# Antibody Fv variants modelled against ribosomal protein L29

Target, 50S ribosomal protein L29 from Planctomycetota: MTELLTAEAYEQTKEKLRDLEVRLAEIEKRTDLVPRHLANVRRSYKMMMRQYLEETKLYEAKQLKQNR

Starting Fv: VH: EVQLVESGGGLVQPGGSLRLSCAASGFTVSSYYMTWVRQAPGKGLEWIGYISSGSGSTYYASWAKSRSTISRDTSKNTVYLQMGSLRAEDMAVYYCAREIGKVVGAMGAWGQGTTVTVSS VL: AIRMTQSPSSFSASTGDRVTITCQASESIGVLLSWYQQKPGKAPKLLIYYASNLQSGVPSRFSGSGSGTDFTLTISSLQPEDFATYYCAQSNIKSSSNNVFGGGTKVEIK

Predicted starting complex, target first:
């Protein structure tokens, strides 16, 4: 279940998304992961980013309703 | 070499507070996520929270959020844990840890821990 | 929040045994799982990250496998220095997480 973020948690989650984008780019440079495992790591990072994005979208939608 | 040294443990009274230090060498604390973990006698590892690289945003376990503060002083290359309203269940060894490289959530460097005892 | 469950909680084994420890996440964490070894009076030591990558300096008798929700740590031939407690931990740690580590598995001398 996706819980509604607080305002502080929302900002932290956006920062975390930016951090994960940097980390995703960095794992592409690793030479110690075989291609199949690198793909699994990439997929795992993207799954994490999708969860965070969903949380931020829920918060933003609630804020839009409250401001009407 | 990467080293982490915790200090500030000792005997505290119920309702009191603690301020633990994690002095780092061999790397810059603001470049890595730095984590606090504790372990009560005979129990498992319990995540307390971390401070993010760069911005220094802090994240806490739900049980710790209302009474804990993680901070850092880059000039001293040190991370801190402050915790108030101490109870018997807070008696534990407190560890600080650092991520290995840029691997999310993998804590590759650990200090030896500092022991907090809460008197009855 | 994602819960980590580890089994067994303890067991006895002999030097030379093949040891298998399991860890289960309540929701998929992909391969974002780490394994740690801890000996009495000492800090935990990272063994494996990304579910199957050995940390530098860890003997090759340690291996990790799994993805999604089910993970395994295997010690192919138990050595005297391997009697310890082992913890799994999720790497997807969010604010308000409470169950980052599994409960631990103690490997004792038979």

Binder residues carry the prefix H: (heavy chain) or L: (light chain), and target residues have none. Numbering is sequential along each chain and follows no antibody scheme.

The site was mostly helical. The starting heavy chain faced a polar stretch comprising Q12, E15, D19 and R23, while the light chain covered a more hydrophobic surface around V41, Y45, M47, M48 and Y52, flanked by H37 and E55.

All structures and binding outcomes here were computed, and none was tested by experiment. Each round was compared with the parent, the best design up to that point.

## Round 1: H:Y33A

H:Y33A gave a large predicted loss. In the parent, this CDR-H1 tyrosine hydrogen-bonded to D19 and lay against D19 and R23. Alanine is too short to do the same, but the variant had no reliable pose, so the cause remained uncertain.

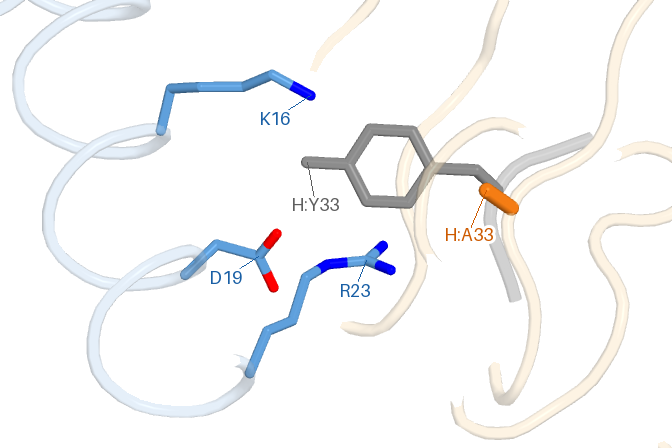
H:Y33A overlaid on the parent's pose near K16, D19 and R23, with the old side chain gray, the new one orange and target residues blue. In every panel, a dashed line is a polar contact in that particular model; a bond that most other predictions lack is treated as absent in the text.

## Round 2: H:Y33R + H:S53G + L:I29V + L:V31A

Computed binding fell steeply with this combination, which could not be placed confidently on the target. H:Y33R would put a positive charge near R23, and L:V31A shortened a side chain that had rested on N40 and V41. Either may have hurt, although the changes at H:S53 and L:I29, which had made little contact, could not be ruled out.

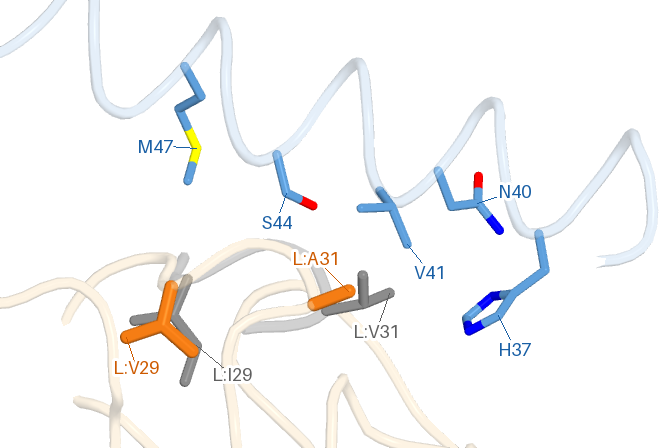
L:V31A and L:I29V overlaid on the parent's pose near H37, N40, V41, S44 and M47.

## Round 3: H:Y33P

H:Y33P was predicted to be very harmful, and no dependable complex emerged. Proline removed the ring that had met D19 and R23. It also restricts the backbone and lacks an amide hydrogen, so it may have distorted CDR-H1.

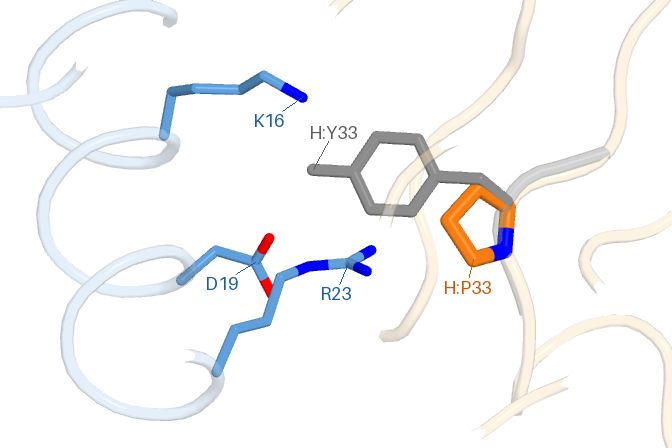
H:Y33P superimposed on the parent's pose beside K16, D19 and R23.

## Round 4: H:Y33D + H:V104L + L:S28Y + L:I93W

This variant outperformed the starting design in silico and became the parent. H:D33 exchanged the tyrosine's contacts for a salt bridge with R23. In CDR-H3, where valine had only grazed R23 and Y45, the longer H:L104 packed against both and reached M48.

In CDR-L3, L:W93 formed backbone hydrogen bonds with K16 and Y52, which isoleucine had scarcely touched, and nearby L:S95 gained a hydrogen bond to Q12. L:Y28 lay against M47, as serine had. Charge pairing and fuller packing plausibly contributed, but this round could not apportion the credit.

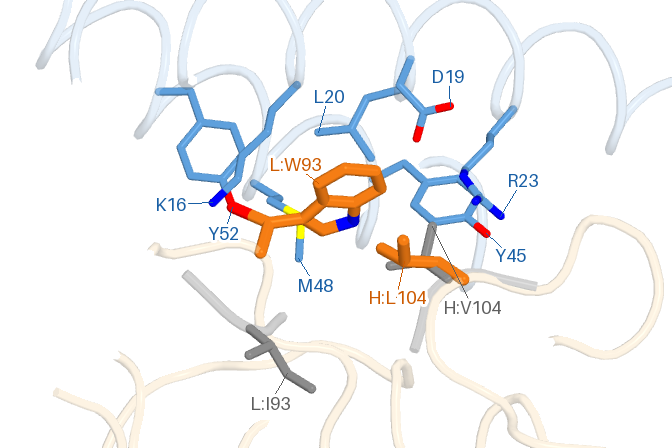
H:V104L and L:I93W among K16, D19, L20, R23, Y45, M48 and Y52.

## Round 5: L:Y28L

With L:Y28L, computed binding went down. Leucine at this CDR-L1 position still rested on M47, so the local contacts did not explain the result. Elsewhere, the hydrogen bond between L:S95 and Q12 disappeared.

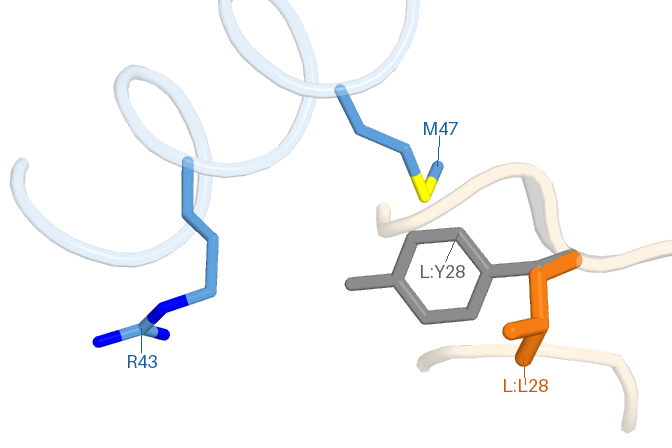
L:Y28L beside R43 and M47.

## Round 6: H:S55G + H:L104V + L:G30F + L:W93I

The modelled interface deteriorated sharply under these changes, and the Fv adopted a different pose. H:G55 lacked the serine's hydrogen bond to E15. H:V104 left R23, Y45 and M48 and merely brushed N40, while L:I93 gave up the bonds to K16 and Y52 for a glancing contact with H37. L:F30 packed against V41, whereas glycine had sat near S44. Lost anchors or the added bulk could each have favored the rearrangement.

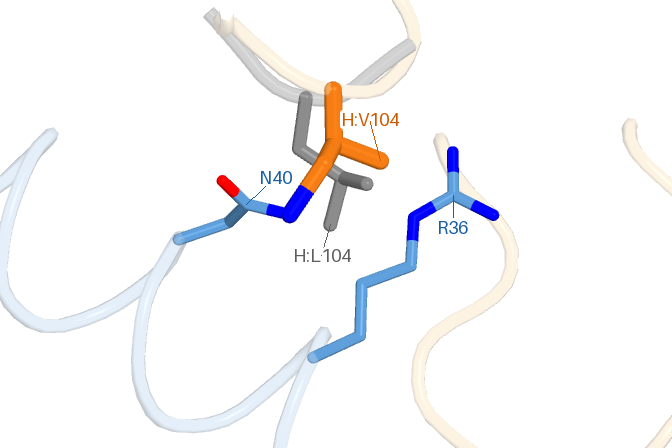
H:L104V near R36 and N40, with the parent overlaid on the new pose.

## Round 7: H:Y50M + H:L104H + L:S52T + L:N53H

A large predicted loss followed this set of changes. H:H104 hydrogen-bonded to R23 and still packed against R23 and Y45, but no longer against M48. H:M50 lost a faint contact with K16.

In CDR-L2, the hydrogen bonds from L:S52 and L:N53 to H37 vanished, as did that from L:N53 to the D32 backbone. L:V31 and L:Y50 also lost contacts with H37, and L:Y50 its packing on Y45. Disruption of this polar network was a plausible contributor, though it was not tested alone.

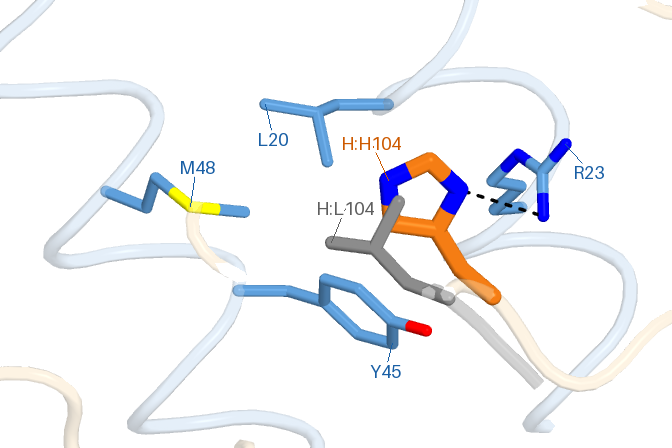
H:L104H among L20, R23, Y45 and M48.

## Round 8: H:Y59D

H:Y59D underperformed the parent in silico by a wide margin and yielded no trustworthy pose. The CDR-H2 tyrosine had lain against Q12 and K16. Although aspartate could in principle pair with K16, the result suggested that a broad ring suited these long side chains better than a short, charged group.

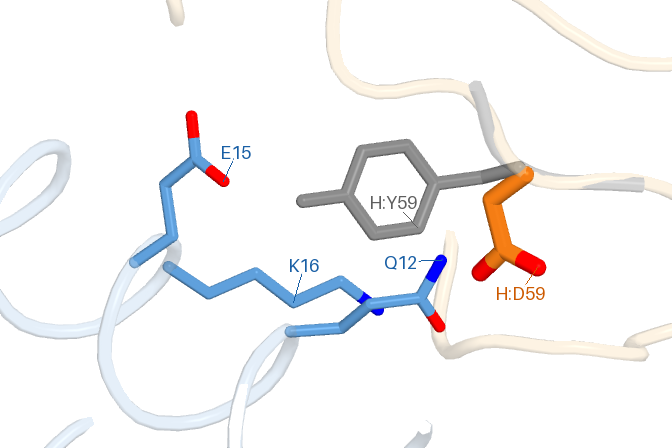
H:Y59D overlaid on the parent's pose near Q12, E15 and K16.

## Round 9: H:D33V

H:D33V was predicted to be harmless but offered no clear gain, so the parent kept its aspartate. Valine gave up the salt bridge and only skimmed R23. The charge pair therefore seemed dispensable in this background, perhaps because other residues, including H:L104, also engaged R23.

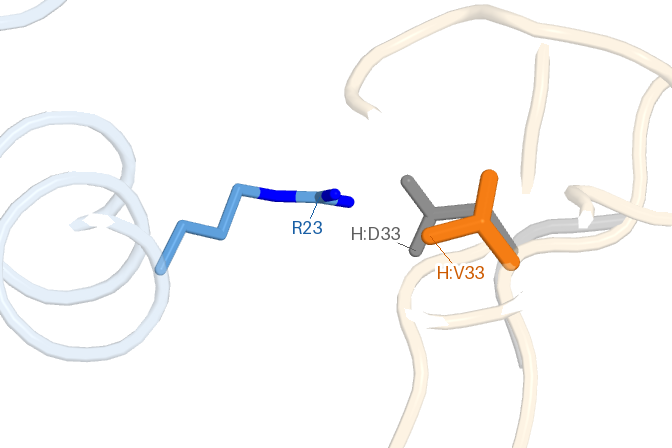
H:D33V beside R23.

## Round 10: H:L104V + L:Y28S + L:G30F + L:W93I

Together, these changes sent computed binding far down and left the pose uncertain. The reversions removed the leucine that had packed against R23, Y45 and M48, the tyrosine on M47, and the tryptophan by K16 and Y52. Phenylalanine also replaced a glycine close to S44, where room may have been limited. As in round 6, its effect could not be separated from that of the reversions.

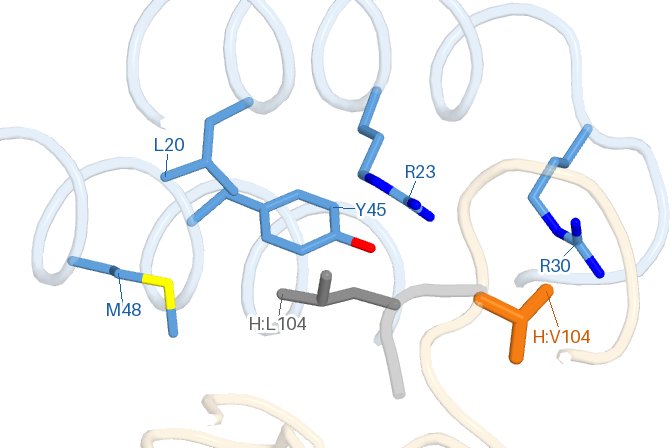
H:L104V superimposed on the parent's pose near L20, R23, R30, Y45 and M48.

## Round 11: L:Y28K

L:Y28K produced a predicted gain and was carried forward into the new parent. Lysine packed against M47, as serine, tyrosine and leucine all had. Its methylene chain can lie along a methionine while the charged tip stays solvated, but the contacts did not reveal why it fared better.

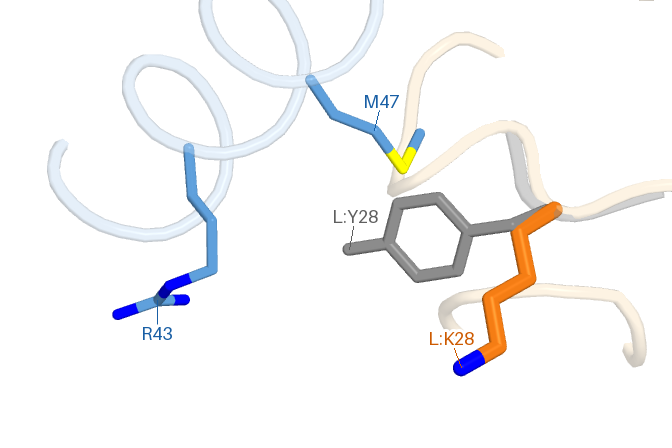
L:Y28K beside R43 and M47.

## Round 12: H:Y59K

H:Y59K caused the modelled interface to deteriorate severely. Lysine formed a salt bridge with D19 in place of the tyrosine's packing on Q12 and K16, and the pose shifted. H:L104 now reached I27, and L:E27 bonded to K16 and Y52. However, the hydrogen bonds from H:S57 to E15 and H:T58 to Q12 were lost, along with the salt bridge from H:K65 to E8. The new contacts apparently did not compensate for dislodging CDR-H2.

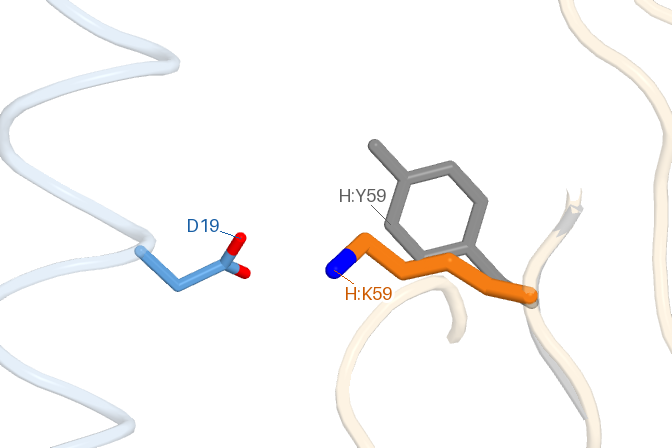
H:Y59K beside D19, with the parent overlaid on the new pose.

## Round 13: H:L104F

The H:L104F variant underperformed in silico. Phenylalanine kept the leucine's contacts and added L20, and the light chain gained contacts with M48, Q51 and Y52. Yet the salt bridges from H:K65 to E8 and L:K94 to E55 disappeared, as did the packing of L:K28 on M47. A larger ring in the middle of the interface may have loosened its edges.

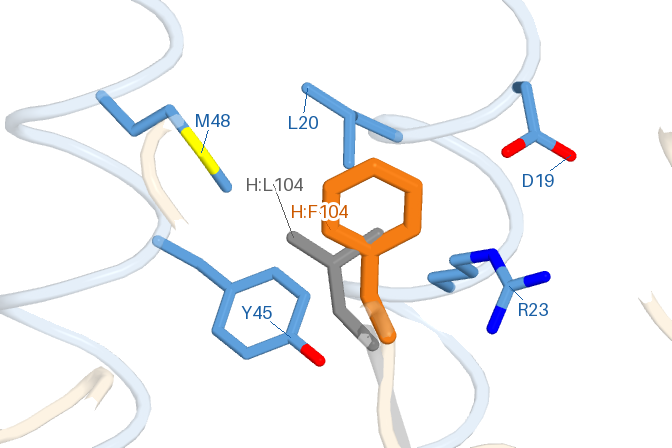
H:L104F among D19, L20, R23, Y45 and M48.

## Round 14: L:W93S

L:W93S was predicted to be strongly harmful. Serine lost the backbone hydrogen bond with K16 and made only marginal contact with M48 and Y52. L:V31 also parted from H37, and L:K94 from E55. Since the lost bond involved backbone, the tryptophan's bulk may have acted indirectly by holding CDR-L3 in position.

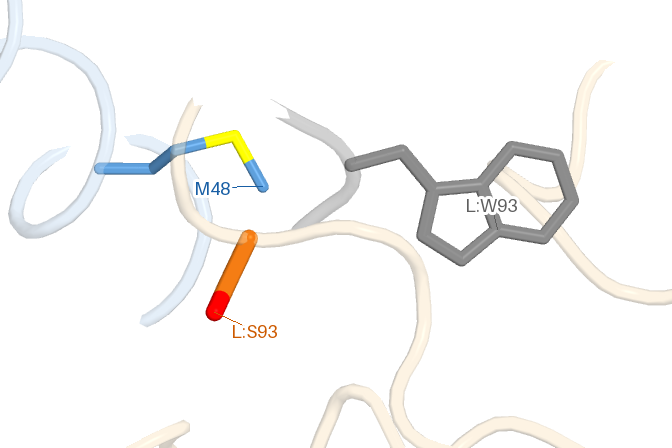
L:W93S near M48, with the parent superimposed on the new pose.

## Round 15: L:L32T

Computed binding dropped markedly with L:L32T. Leucine had spanned S44 and Y45, whereas the shorter, more polar threonine retained only Y45. L:K28 also lost M47, and L:K94 lost both Y52 and E55, suggesting that the leucine helped seat the light chain along this helical face.

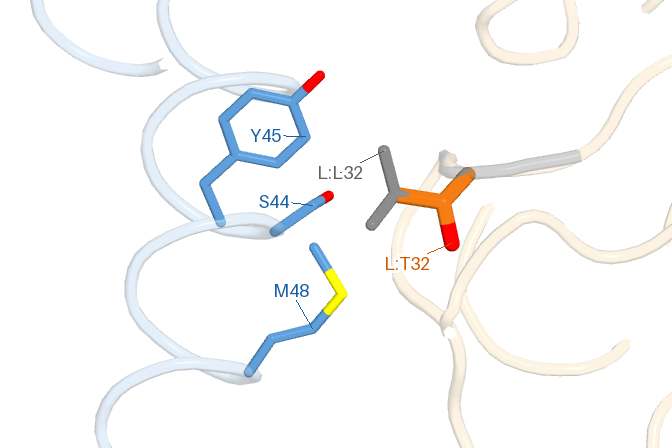
L:L32T beside S44, Y45 and M48.

## Round 16: H:D33Y

The reversion H:D33Y resulted in a predicted loss. Tyrosine recovered its original contacts with D19 and R23 at the expense of the salt bridge. H:Y50 gained a hydrogen bond to D19, and H:V103 engaged R23 and E26, but H:K102 and H:L104 lost contacts with R23, and H:T58 with Q12. Because valine had earlier matched aspartate, the ring's bulk seemed a likelier cause than the missing charge.

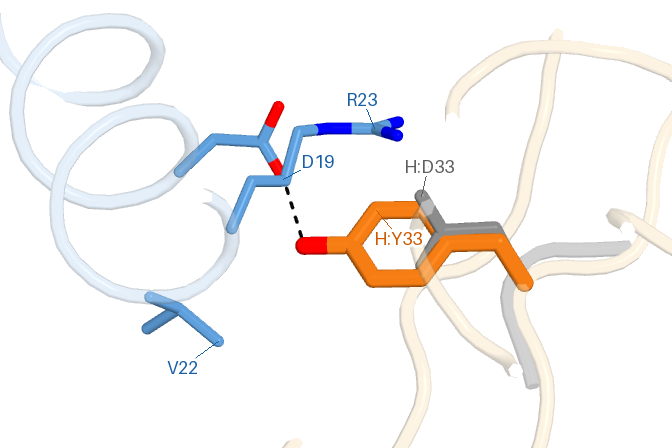
H:D33Y near D19, V22 and R23, with the parent overlaid on the new pose.

## Round 17: H:Y50F + H:Y59K + L:Y50F + L:S52F

This combination greatly underperformed in silico, with no credible placement on the target. L:Y50F and L:S52F removed hydroxyls at positions that had hydrogen-bonded to Y45 and H37, respectively, while H:Y50 had only grazed K16. H:Y59K had already given a large predicted loss alone, so the effect of the other changes remained unknown.

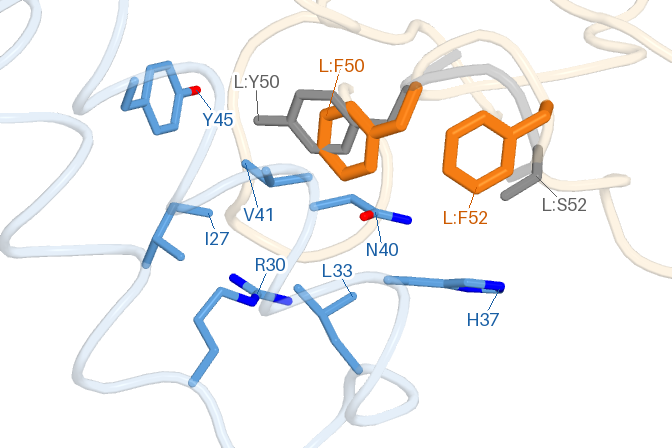
L:Y50F and L:S52F overlaid on the parent's pose near L33, H37, V41 and Y45.

## Final design: H:Y33D + H:V104L + L:S28K + L:I93W

The best design came from round 11. It far outperformed the starting Fv in silico, and its interface was predicted with confidence.

Final Fv: VH: EVQLVESGGGLVQPGGSLRLSCAASGFTVSSYDMTWVRQAPGKGLEWIGYISSGSGSTYYASWAKSRSTISRDTSKNTVYLQMGSLRAEDMAVYYCAREIGKVLGAMGAWGQGTTVTVSS VL: AIRMTQSPSSFSASTGDRVTITCQASEKIGVLLSWYQQKPGKAPKLLIYYASNLQSGVPSRFSGSGSGTDFTLTISSLQPEDFATYYCAQSNWKSSSNNVFGGGTKVEIK

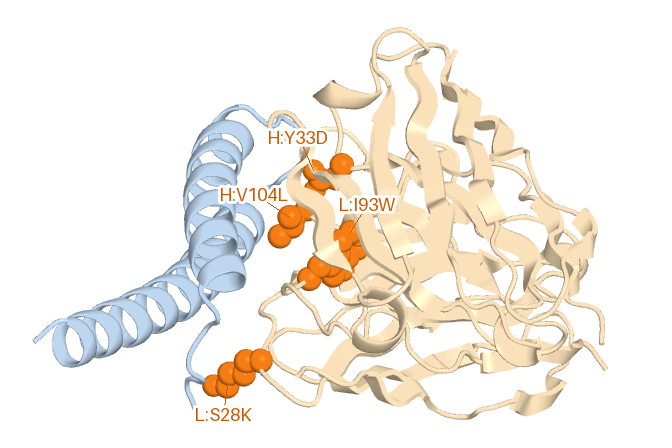
The final complex, with the target pale blue, the binder pale orange and side chains that differ from the start as orange spheres.

## What the predictions favored

At the centre of the site, the predictions favored a medium-sized aliphatic residue, H:L104, against R23, Y45 and M48. Beside it, H:D33 and H:E99 paired with R23. Valine could replace H:D33 and tyrosine was poorer, while alanine and proline, tried only in the starting background, were strongly disfavored.

The clearest single-change preferences were for aromatic H:Y59 on Q12 and K16, hydrophobic L:L32 across S44 and Y45, and bulky L:W93 near K16. Next to M47, L:K28 was preferred to tyrosine, and tyrosine to leucine. Small polar residues, H:S55 at E15 and L:S52 and L:N53 at H37, also appeared worth keeping, as did L:Y50 on L33, V41 and Y45, although these were altered only in combinations.

The models argued against a charged replacement for H:Y59, smaller polar residues in place of L:L32 or L:W93, and phenylalanine in place of H:L104. New local contacts brought no predicted benefit when they came at the cost of outer ones, such as the salt bridges to E8 and E55.